# Computational notebook: a minibinder for a putative nickel-responsive regulator

The target is a putative nickel-responsive regulator from bacteria; the sequence used may be one domain of it.

Target sequence: MGELARIGVAIDEELLKRFDTLNEKRGYTNRSEAFRDLIRDALIQESTMSPESPVVGALTLVYDHHVRMLSDKLTEIQHDHHEEIVSTLHVHLDHDHCLEVLVLRGQCGSVQKIADRLISTKGVQHGRLTLTAAG

Starting binder sequence: SSDEDEDDLSAEVRFFGDDRVTATVSRNGGDEIIYAEGKSVEDLMLPFAIVLAELDDPEQIEEIERAMKLVLEAAAQQ

Computed backbone of the complex, before any changes:
């Protein structure tokens, strides 16, 4: 664990510029330091709740409803996980975009897996899961 | 107010047994703007609250609040 690994990543130029600006504001001296802290924060978040802990999750997705088959695929995934989905809301924000909110309940690991599957679906532009302990 | 918007919204709530309810909000002219599904009317209100907390546009917020009220009114008529 003491050896450093080097990786290459492809990042959208405008996103990276915003990241650099944020890092400067936060006092990071280089990108590697900032990335390491982000990775550490993600791992700490993962370990704060056990996979078996009961949680309630609020999942927000934004997607382009013109992407072929996207709505059907998101519906299929939700159908696969019917028991964990308390409720859903679809809002047509404008001509091109839908906002979808899912309220999830279940074990932390299950809720996280469902959210990850939905967020990673091609065509989902933004996704965020917020968890709250239920027990 | 409703008169200022020129678009009347309508809501339809349907109950399917004891564990499924749907709500649809549409504009006059048939455009669906909201679809919600859950296990109870109380559960339907949860994602409305989340959407209201996420939106920044006052006009969208007012529209969602109107929609939420219409869904509650439609559910109460059942």
């Amino acid at each position: 664990m003491g050896e450093l690994a080097r990786i290459g990543v492809a990042i959208d130029e405008e996103l990276l510029k915003r990241f650099d600006t944020l890092n400067e504001k936060r006092g990071y001296t280089n990108r590697s330091e900032a990335f390491r802290d982000l990775i550490r924060d993600a791992l700490i978040q993962e370990s704060t709740m056990s996979p078996e802990s009961p949680v309630v999750g609020a999942l927000t997705l934004v997607y382009d409803h013109h992407v072929r088959m996207l709505s059907d695929k998101l519906t299929e995934i939700q159908h696969d996980h019917h028991e964990e989905i308390v409720s859903t809301l679809h809002v047509h924000l404008d001509h091109d975009h839908c906002l979808e909110v899912l309220v999830l309940r279940g074990q932390c690991g299950s809720v996280q897996k469902i959210a990850d599957r939905l967020i990673s679906t091609k065509g989902v532009q933004h996704g965020r899961l917020t968890l709250t302990a239920a027990g | 107010s409703s008169d200022e918007d020129e678009d009347d919204l309508s809501a339809e709530v349907r109950f399917f047994g004891d564990d499924r309810v749907t709500a649809t909000v549409s504009r006059n002219g048939g455009d669906e703007i909201i679809y919600a599904e859950g296990k109870s009317v109380e559960d339907l209100m949860l994602p409305f609250a989340i959407v209201l907390a996420e939106l920044d546009d006052p006009e969208q917020i007012e529209e969602i609040e109107r929609a939420m009220k219409l869904v509650l009114e439609a559910a109460a008529q059942q």

Both the structures and the effects described here are computed predictions, plausible but not confirmed by any measurement.

## Gly38Ser

The first step changed binder Gly38, at the end of the third strand, to serine. The glycine only grazed the target's Val86 and Ser87. Predicted affinity was about the same, so the parent sequence stayed as it was. Ser38 rested more fully against target Ser87, a small polar residue meeting another. The added contact was probably too slight to matter.

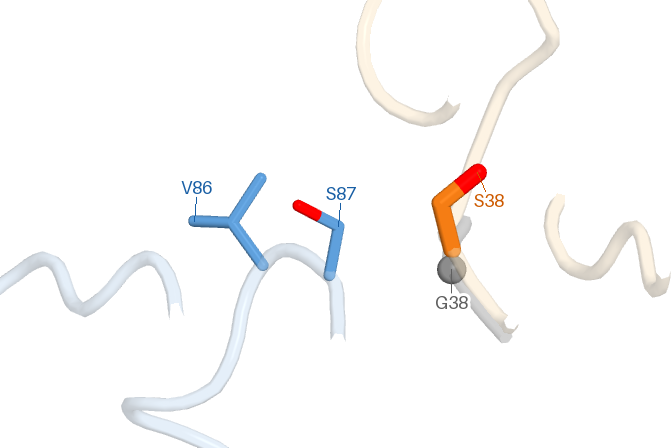
Close-up of Gly38Ser near the target's Val86 and Ser87, with the old side chain in gray, the new one in orange and the target's residues in blue. In every panel, a dashed line is a polar contact in that particular model; the text counts only contacts that most of the models share.

## Glu37Asn

Binder Glu37, also on the third strand, joined the target's Thr88 through a backbone-to-backbone hydrogen bond. This step replaced it with asparagine. Predicted binding was neither clearly stronger nor clearly weaker, and the replacement was not kept. Asn37 made the same backbone bond. Since that bond does not depend on the side chain, losing the negative charge seems to have cost little here.

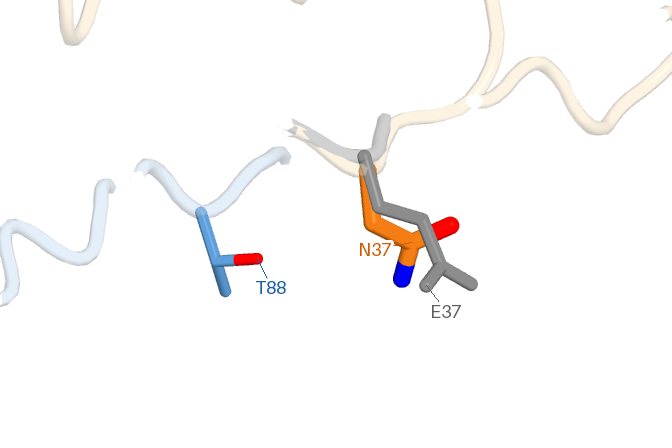
Close-up of Glu37Asn beside the target's Thr88.

## Tyr35Asn/Pro47Trp

Two replacements were made together. Tyr35, in the middle of the third strand, shared a backbone-to-backbone hydrogen bond with target His90 and lay against that residue. Pro47, on the first helix, sat against the target's Ser87, Leu89, Val101 and Val103. The double variant was predicted to bind far more weakly, and the parent sequence was retained. The model did not settle on a reliable placement, so there are no new contacts to interpret. Trp47 may simply have been too bulky for proline's place, but the pair cannot be separated.

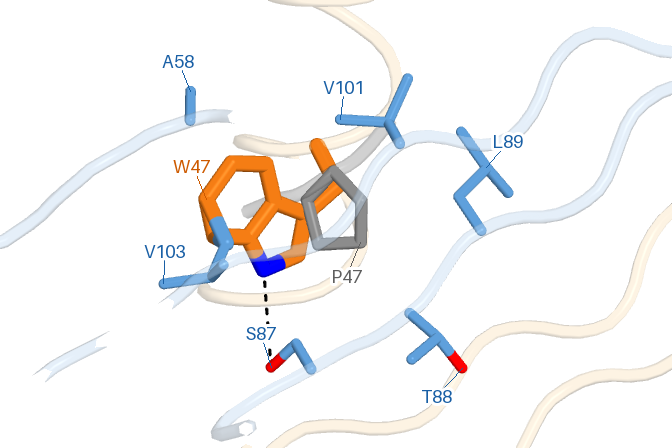
Close-up of Pro47Trp with the target's Ala58, Ser87, Thr88, Leu89, Val101 and Val103.

## Glu54Trp

Glu54, toward the end of the first helix, formed a salt bridge with the target's Arg128. Tryptophan took its place. Predicted affinity hardly moved, and glutamate remained in the parent sequence. Trp54 lay against target Thr60, Val62, Leu93 and Leu99, while binder Val51 lost its contact with target Leu89. A plausible reading is that the new, mostly hydrophobic contact made up for the lost charge pairing.

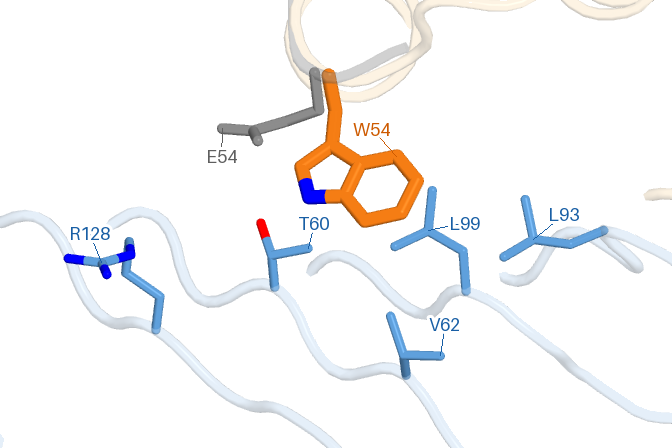
Close-up of Glu54Trp with the target's Thr60, Val62, Leu93, Leu99 and Arg128.

## Ile33Phe/Glu37Lys

This step returned to the third strand. Ile33 was bonded backbone to backbone with target His92, and Glu37 likewise with target Thr88. They became phenylalanine and lysine. The double variant was predicted to bind more tightly, and both replacements were carried forward in a new parent sequence.

Both backbone bonds remained. Phe33 also lay against target Val91, and nearby, binder Glu32 gained a hydrogen bond and close contact with target His92, while binder Ile34 reached target Leu89. The larger hydrophobic surface of Phe33 may have helped, but the two changes came together and neither can be given the credit.

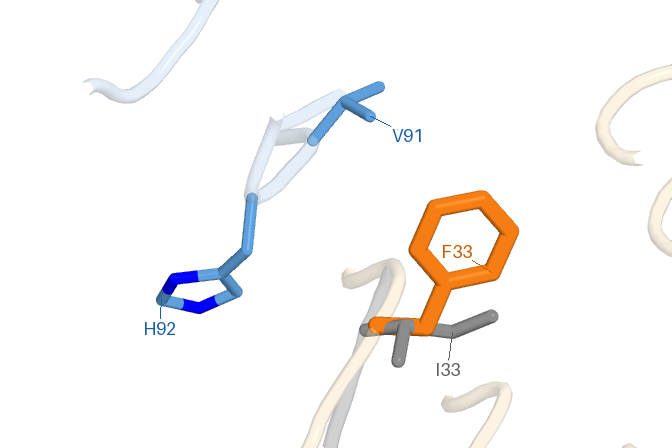
Close-up of Ile33Phe with the target's Val91 and His92.

## Pro47Ala

In the new parent, Pro47 touched target Ser87, Thr88, Leu89, Val101 and Val103. Here it was cut back to alanine. The variant was predicted to bind about as well as its parent, which was left unchanged. Ala47 kept only Leu89. Elsewhere, binder Lys39 gained a backbone-to-backbone hydrogen bond with target Val86, Glu54 met target Thr60, and Val51 exchanged target Leu99 for Val91. These shifts may have offset the smaller side chain's lost contact.

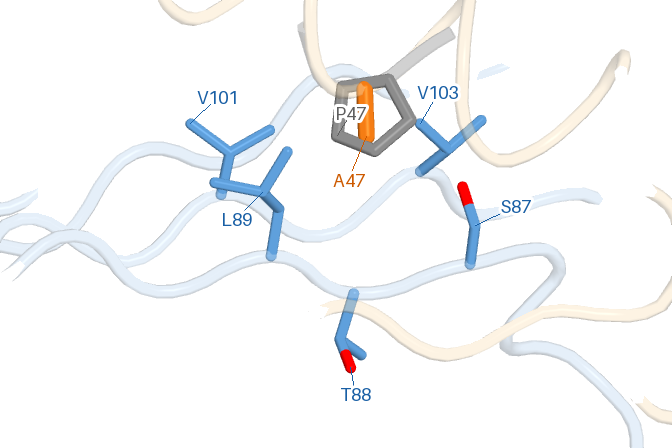
Close-up of Pro47Ala with the target's Ser87, Thr88, Leu89, Val101 and Val103.

## Tyr35Phe/Phe48Leu

Tyr35 still held its backbone-to-backbone hydrogen bond with target His90, and Phe48, on the first helix, lay against target Leu89. The step made them phenylalanine and leucine. Predicted binding was weaker, and neither replacement was kept. Phe35 preserved the bond and Leu48 still met Leu89, so the contacts do not explain the loss. This step alone cannot say which change was responsible.

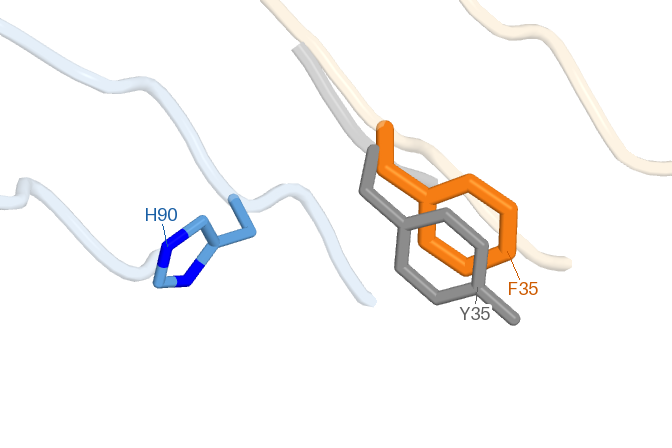
Close-up of Tyr35Phe, from the double variant, beside the target's His90.

## Tyr35Phe

The same tyrosine replacement was then made alone, with Phe48 intact. Its starting contact was again the backbone bond to target His90. Predicted affinity was essentially level with the parent sequence, which did not change. The backbone bond persisted, and the tyrosine's hydroxyl appears dispensable. Set beside the previous step, this points to Phe48Leu as the source of that loss, at least when Phe35 is present.

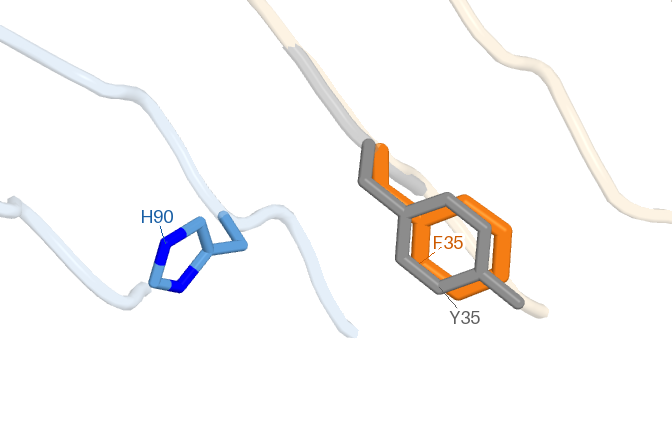
Close-up of Tyr35Phe, made alone, beside the target's His90.

## Phe33Tyr

Phe33, now part of the parent, lay against target Val91 and bonded backbone to backbone with target His92. Tyrosine adds a hydroxyl to the same aromatic ring. The variant was predicted to bind neither better nor worse to any clear degree, and Phe33 stayed. Tyr33 kept both contacts, which suggests that the shared ring matters more here than the hydroxyl.

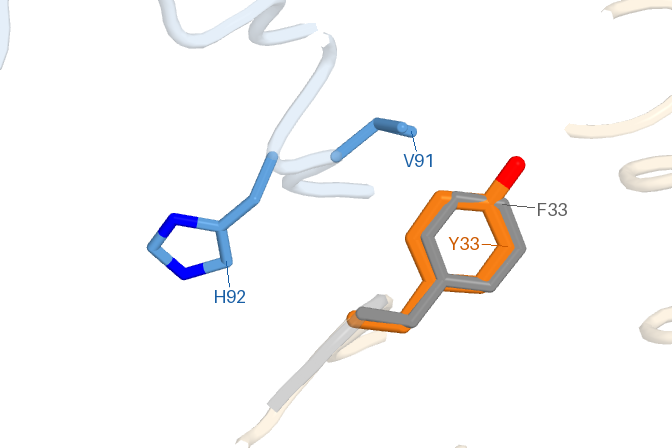
Close-up of Phe33Tyr with the target's Val91 and His92.

## Lys37His/Asp43Leu

Lys37 held the backbone bond with target Thr88. Asp43, near the start of the first helix, lay against target Val86, and its backbone made a hydrogen bond to target Ser87. They were replaced by histidine and leucine. The pair was predicted to bind worse, so Lys37 and Asp43 remained. All those contacts survived, and binder Lys39 even gained a backbone-to-backbone bond with target Val86. The contacts therefore give no reason for the drop, and the two changes cannot be told apart.

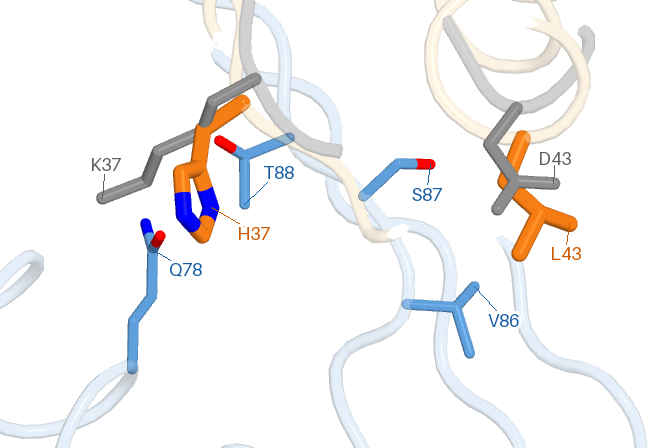
Close-up of Lys37His and Asp43Leu with the target's Gln78, Val86, Ser87 and Thr88.

## Asp43Asn

Asp43 was next changed alone, to asparagine, from the same contacts with target Val86 and Ser87. Predicted binding was much the same, and the parent sequence kept its aspartate. Asn43 retained both the contact with Val86 and the backbone bond to Ser87. Asparagine is similar in size and still polar, so the negative charge itself seems unnecessary here.

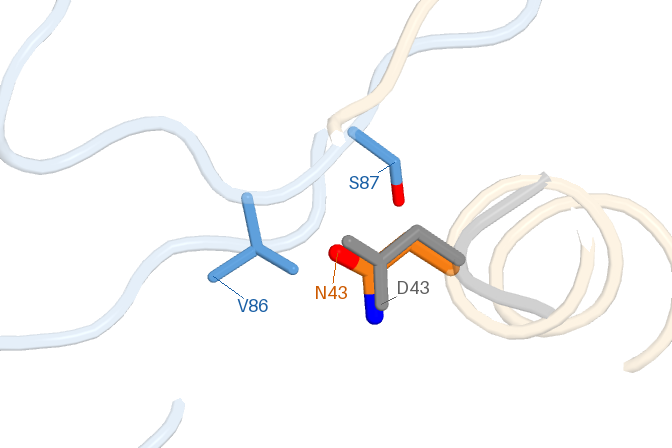
Close-up of Asp43Asn with the target's Val86 and Ser87.

## Ile34Lys/Phe48Glu

Ile34, on the third strand, lay against target Leu89 and Val91; Phe48, on the first helix, also met Leu89. The step made them lysine and glutamate. Predicted affinity fell steeply, and both hydrophobic residues were kept. The model gave no trustworthy arrangement for the variant, so no replacement contacts can be described. Placing two charged side chains against hydrophobic target residues is a likely cause, though their shares are unknown.

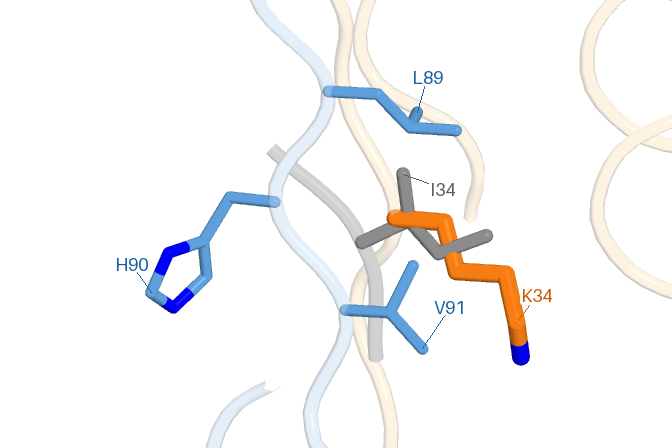
Close-up of Ile34Lys with the target's Leu89, His90 and Val91.

## Glu32Pro/Lys39Gly

These replacements fell in loops on either side of the third strand. Glu32 was hydrogen-bonded to target His92 and lay against it, while Lys39 just brushed target Val86. The pair, proline and glycine, left predicted affinity nearly where it was, and the parent sequence stood. Pro32 only skimmed His92, and Gly39 touched Val86 as lightly as before. Binder Phe33 lost its contact with target Val91, but Val51 picked up Val91 and Glu54 met target Thr60. Those gains may have balanced the losses.

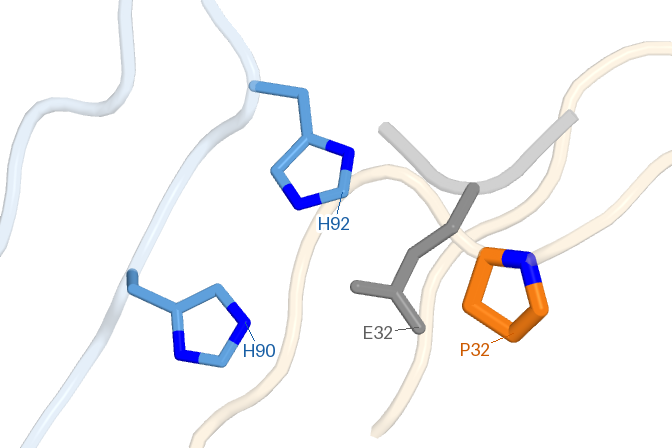
Close-up of Glu32Pro with the target's His90 and His92.

## Val51Ala

Val51, on the first helix, lay against target Leu89, Leu99 and Val101. It was shortened to alanine. The variant was predicted to bind better, and Ala51 joined Phe33 and Lys37 in the parent sequence. Ala51 itself made only light contact with the same three residues. Meanwhile binder Leu55, just past the helix, came to rest against target Leu93 and Leu99. The smaller side chain may have allowed this hydrophobic contact, which could outweigh what was lost at position 51.

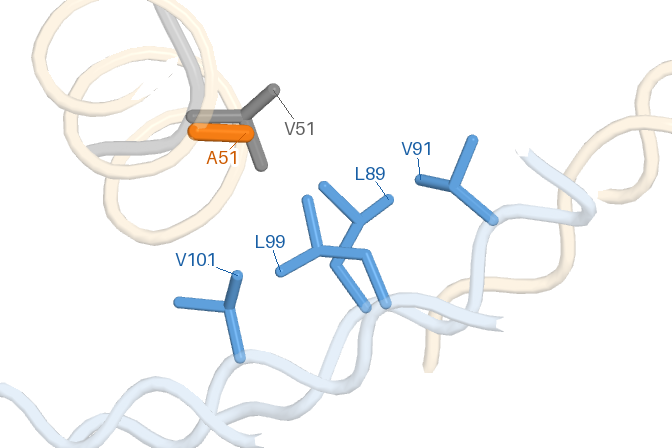
Close-up of Val51Ala with the target's Leu89, Val91, Leu99 and Val101.

## Arg27Met/Ala36Asp

Arg27, on the second strand, slightly touched target His92, and Ala36, on the third, lay against target Leu89. They became methionine and aspartate. The double variant was predicted to bind much more weakly, and neither replacement was carried forward. The binder was placed differently on the target: Asp36 now formed a salt bridge with target Arg26, and Met27 had no lasting contact. A negative charge is a poor match for Leu89, which may have disfavored the original placement, but the effect of Met27 cannot be excluded.

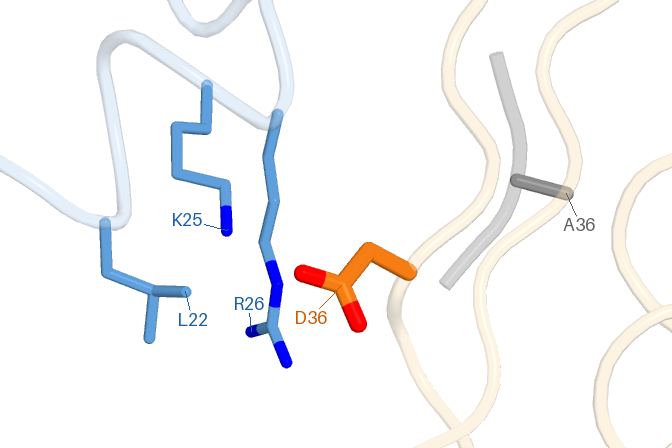
Close-up of Ala36Asp with the target's Leu22, Lys25 and Arg26, the old binder laid onto the new pose.

## Lys39Arg/Gln60His

Lys39 made slight contact with target Val86, and Gln60, on the second helix, did the same with target Leu93. Arginine and histidine replaced them. Predicted binding was practically unaltered, so the parent sequence kept Lys39 and Gln60. Arg39 lightly touched target Glu83, Ile85 and Val86. The His60 side chain hydrogen-bonded to the backbone of Leu93 and lay against that residue. Why these extra contacts brought no predicted gain is not clear from the model.

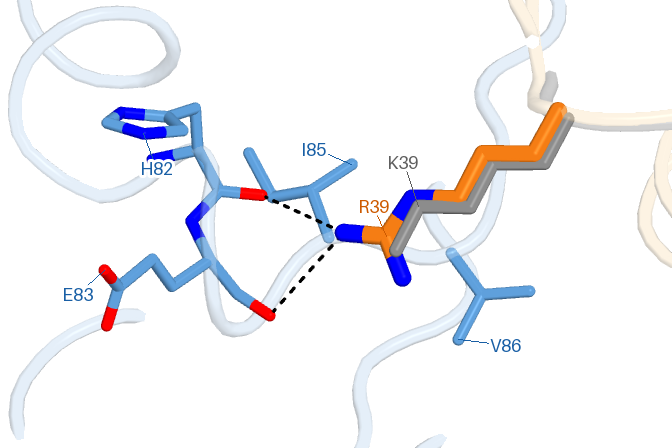
Close-up of Lys39Arg with the target's His82, Glu83, Ile85 and Val86.

## The final design

The best design overall carries Ile33Phe, Glu37Lys and Val51Ala, and it is predicted to bind better than the starting sequence.

Final binder sequence: SSDEDEDDLSAEVRFFGDDRVTATVSRNGGDEFIYAKGKSVEDLMLPFAIALAELDDPEQIEEIERAMKLVLEAAAQQ

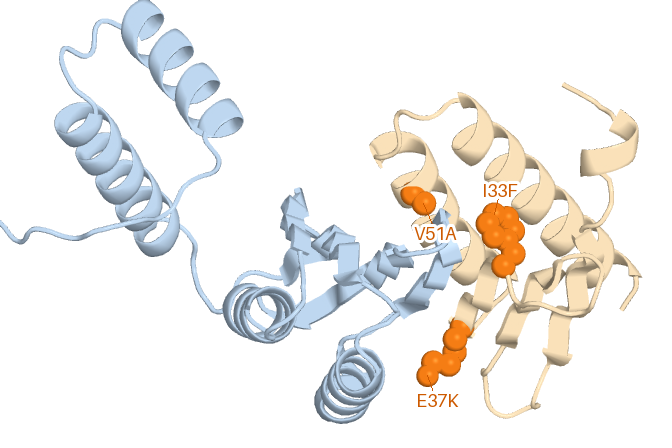
The whole final complex, with the target in pale blue, the binder in pale orange and the side chains that differ from the start as orange spheres.

## What this target wants from a binder

The predictions favor a binder strand that pairs with the target through its backbone, with positions 33, 35 and 37 bonded to target His92, His90 and Thr88. An aromatic residue suits position 33, where phenylalanine and tyrosine were equivalent, and the same two were interchangeable at 35. Position 37 is less settled: glutamate and asparagine were equivalent in the starting design, lysine came in with a favorable pair, and histidine belonged to an unfavorable one.

Between those positions, the predictions favor small or hydrophobic side chains facing target Leu89 and Val91: isoleucine at 34 and alanine at 36. On the first helix, phenylalanine at 48 appears preferable to leucine. Charged residues at 34, 36 and 48 are best avoided, although each was tried only alongside another change.

The rest of that helix needs fitted sizes more than maximum bulk. Alanine is favored at 51, with Leu55 reaching target Leu93 and Leu99. Proline or alanine serves at 47, while tryptophan there appeared only in a failed pair. Leu46 and Ile50 meet target Val103, Ala58 and Val101, but were never varied. Position 43 accepts aspartate or asparagine; leucine is doubtful. Position 54 can use either a salt bridge to target Arg128 or tryptophan's broad contact.

Positions 32, 38, 39 and 60 look tolerant, and new contacts there brought no clear predicted gain. An added contact is therefore not, by itself, a reason to expect tighter binding.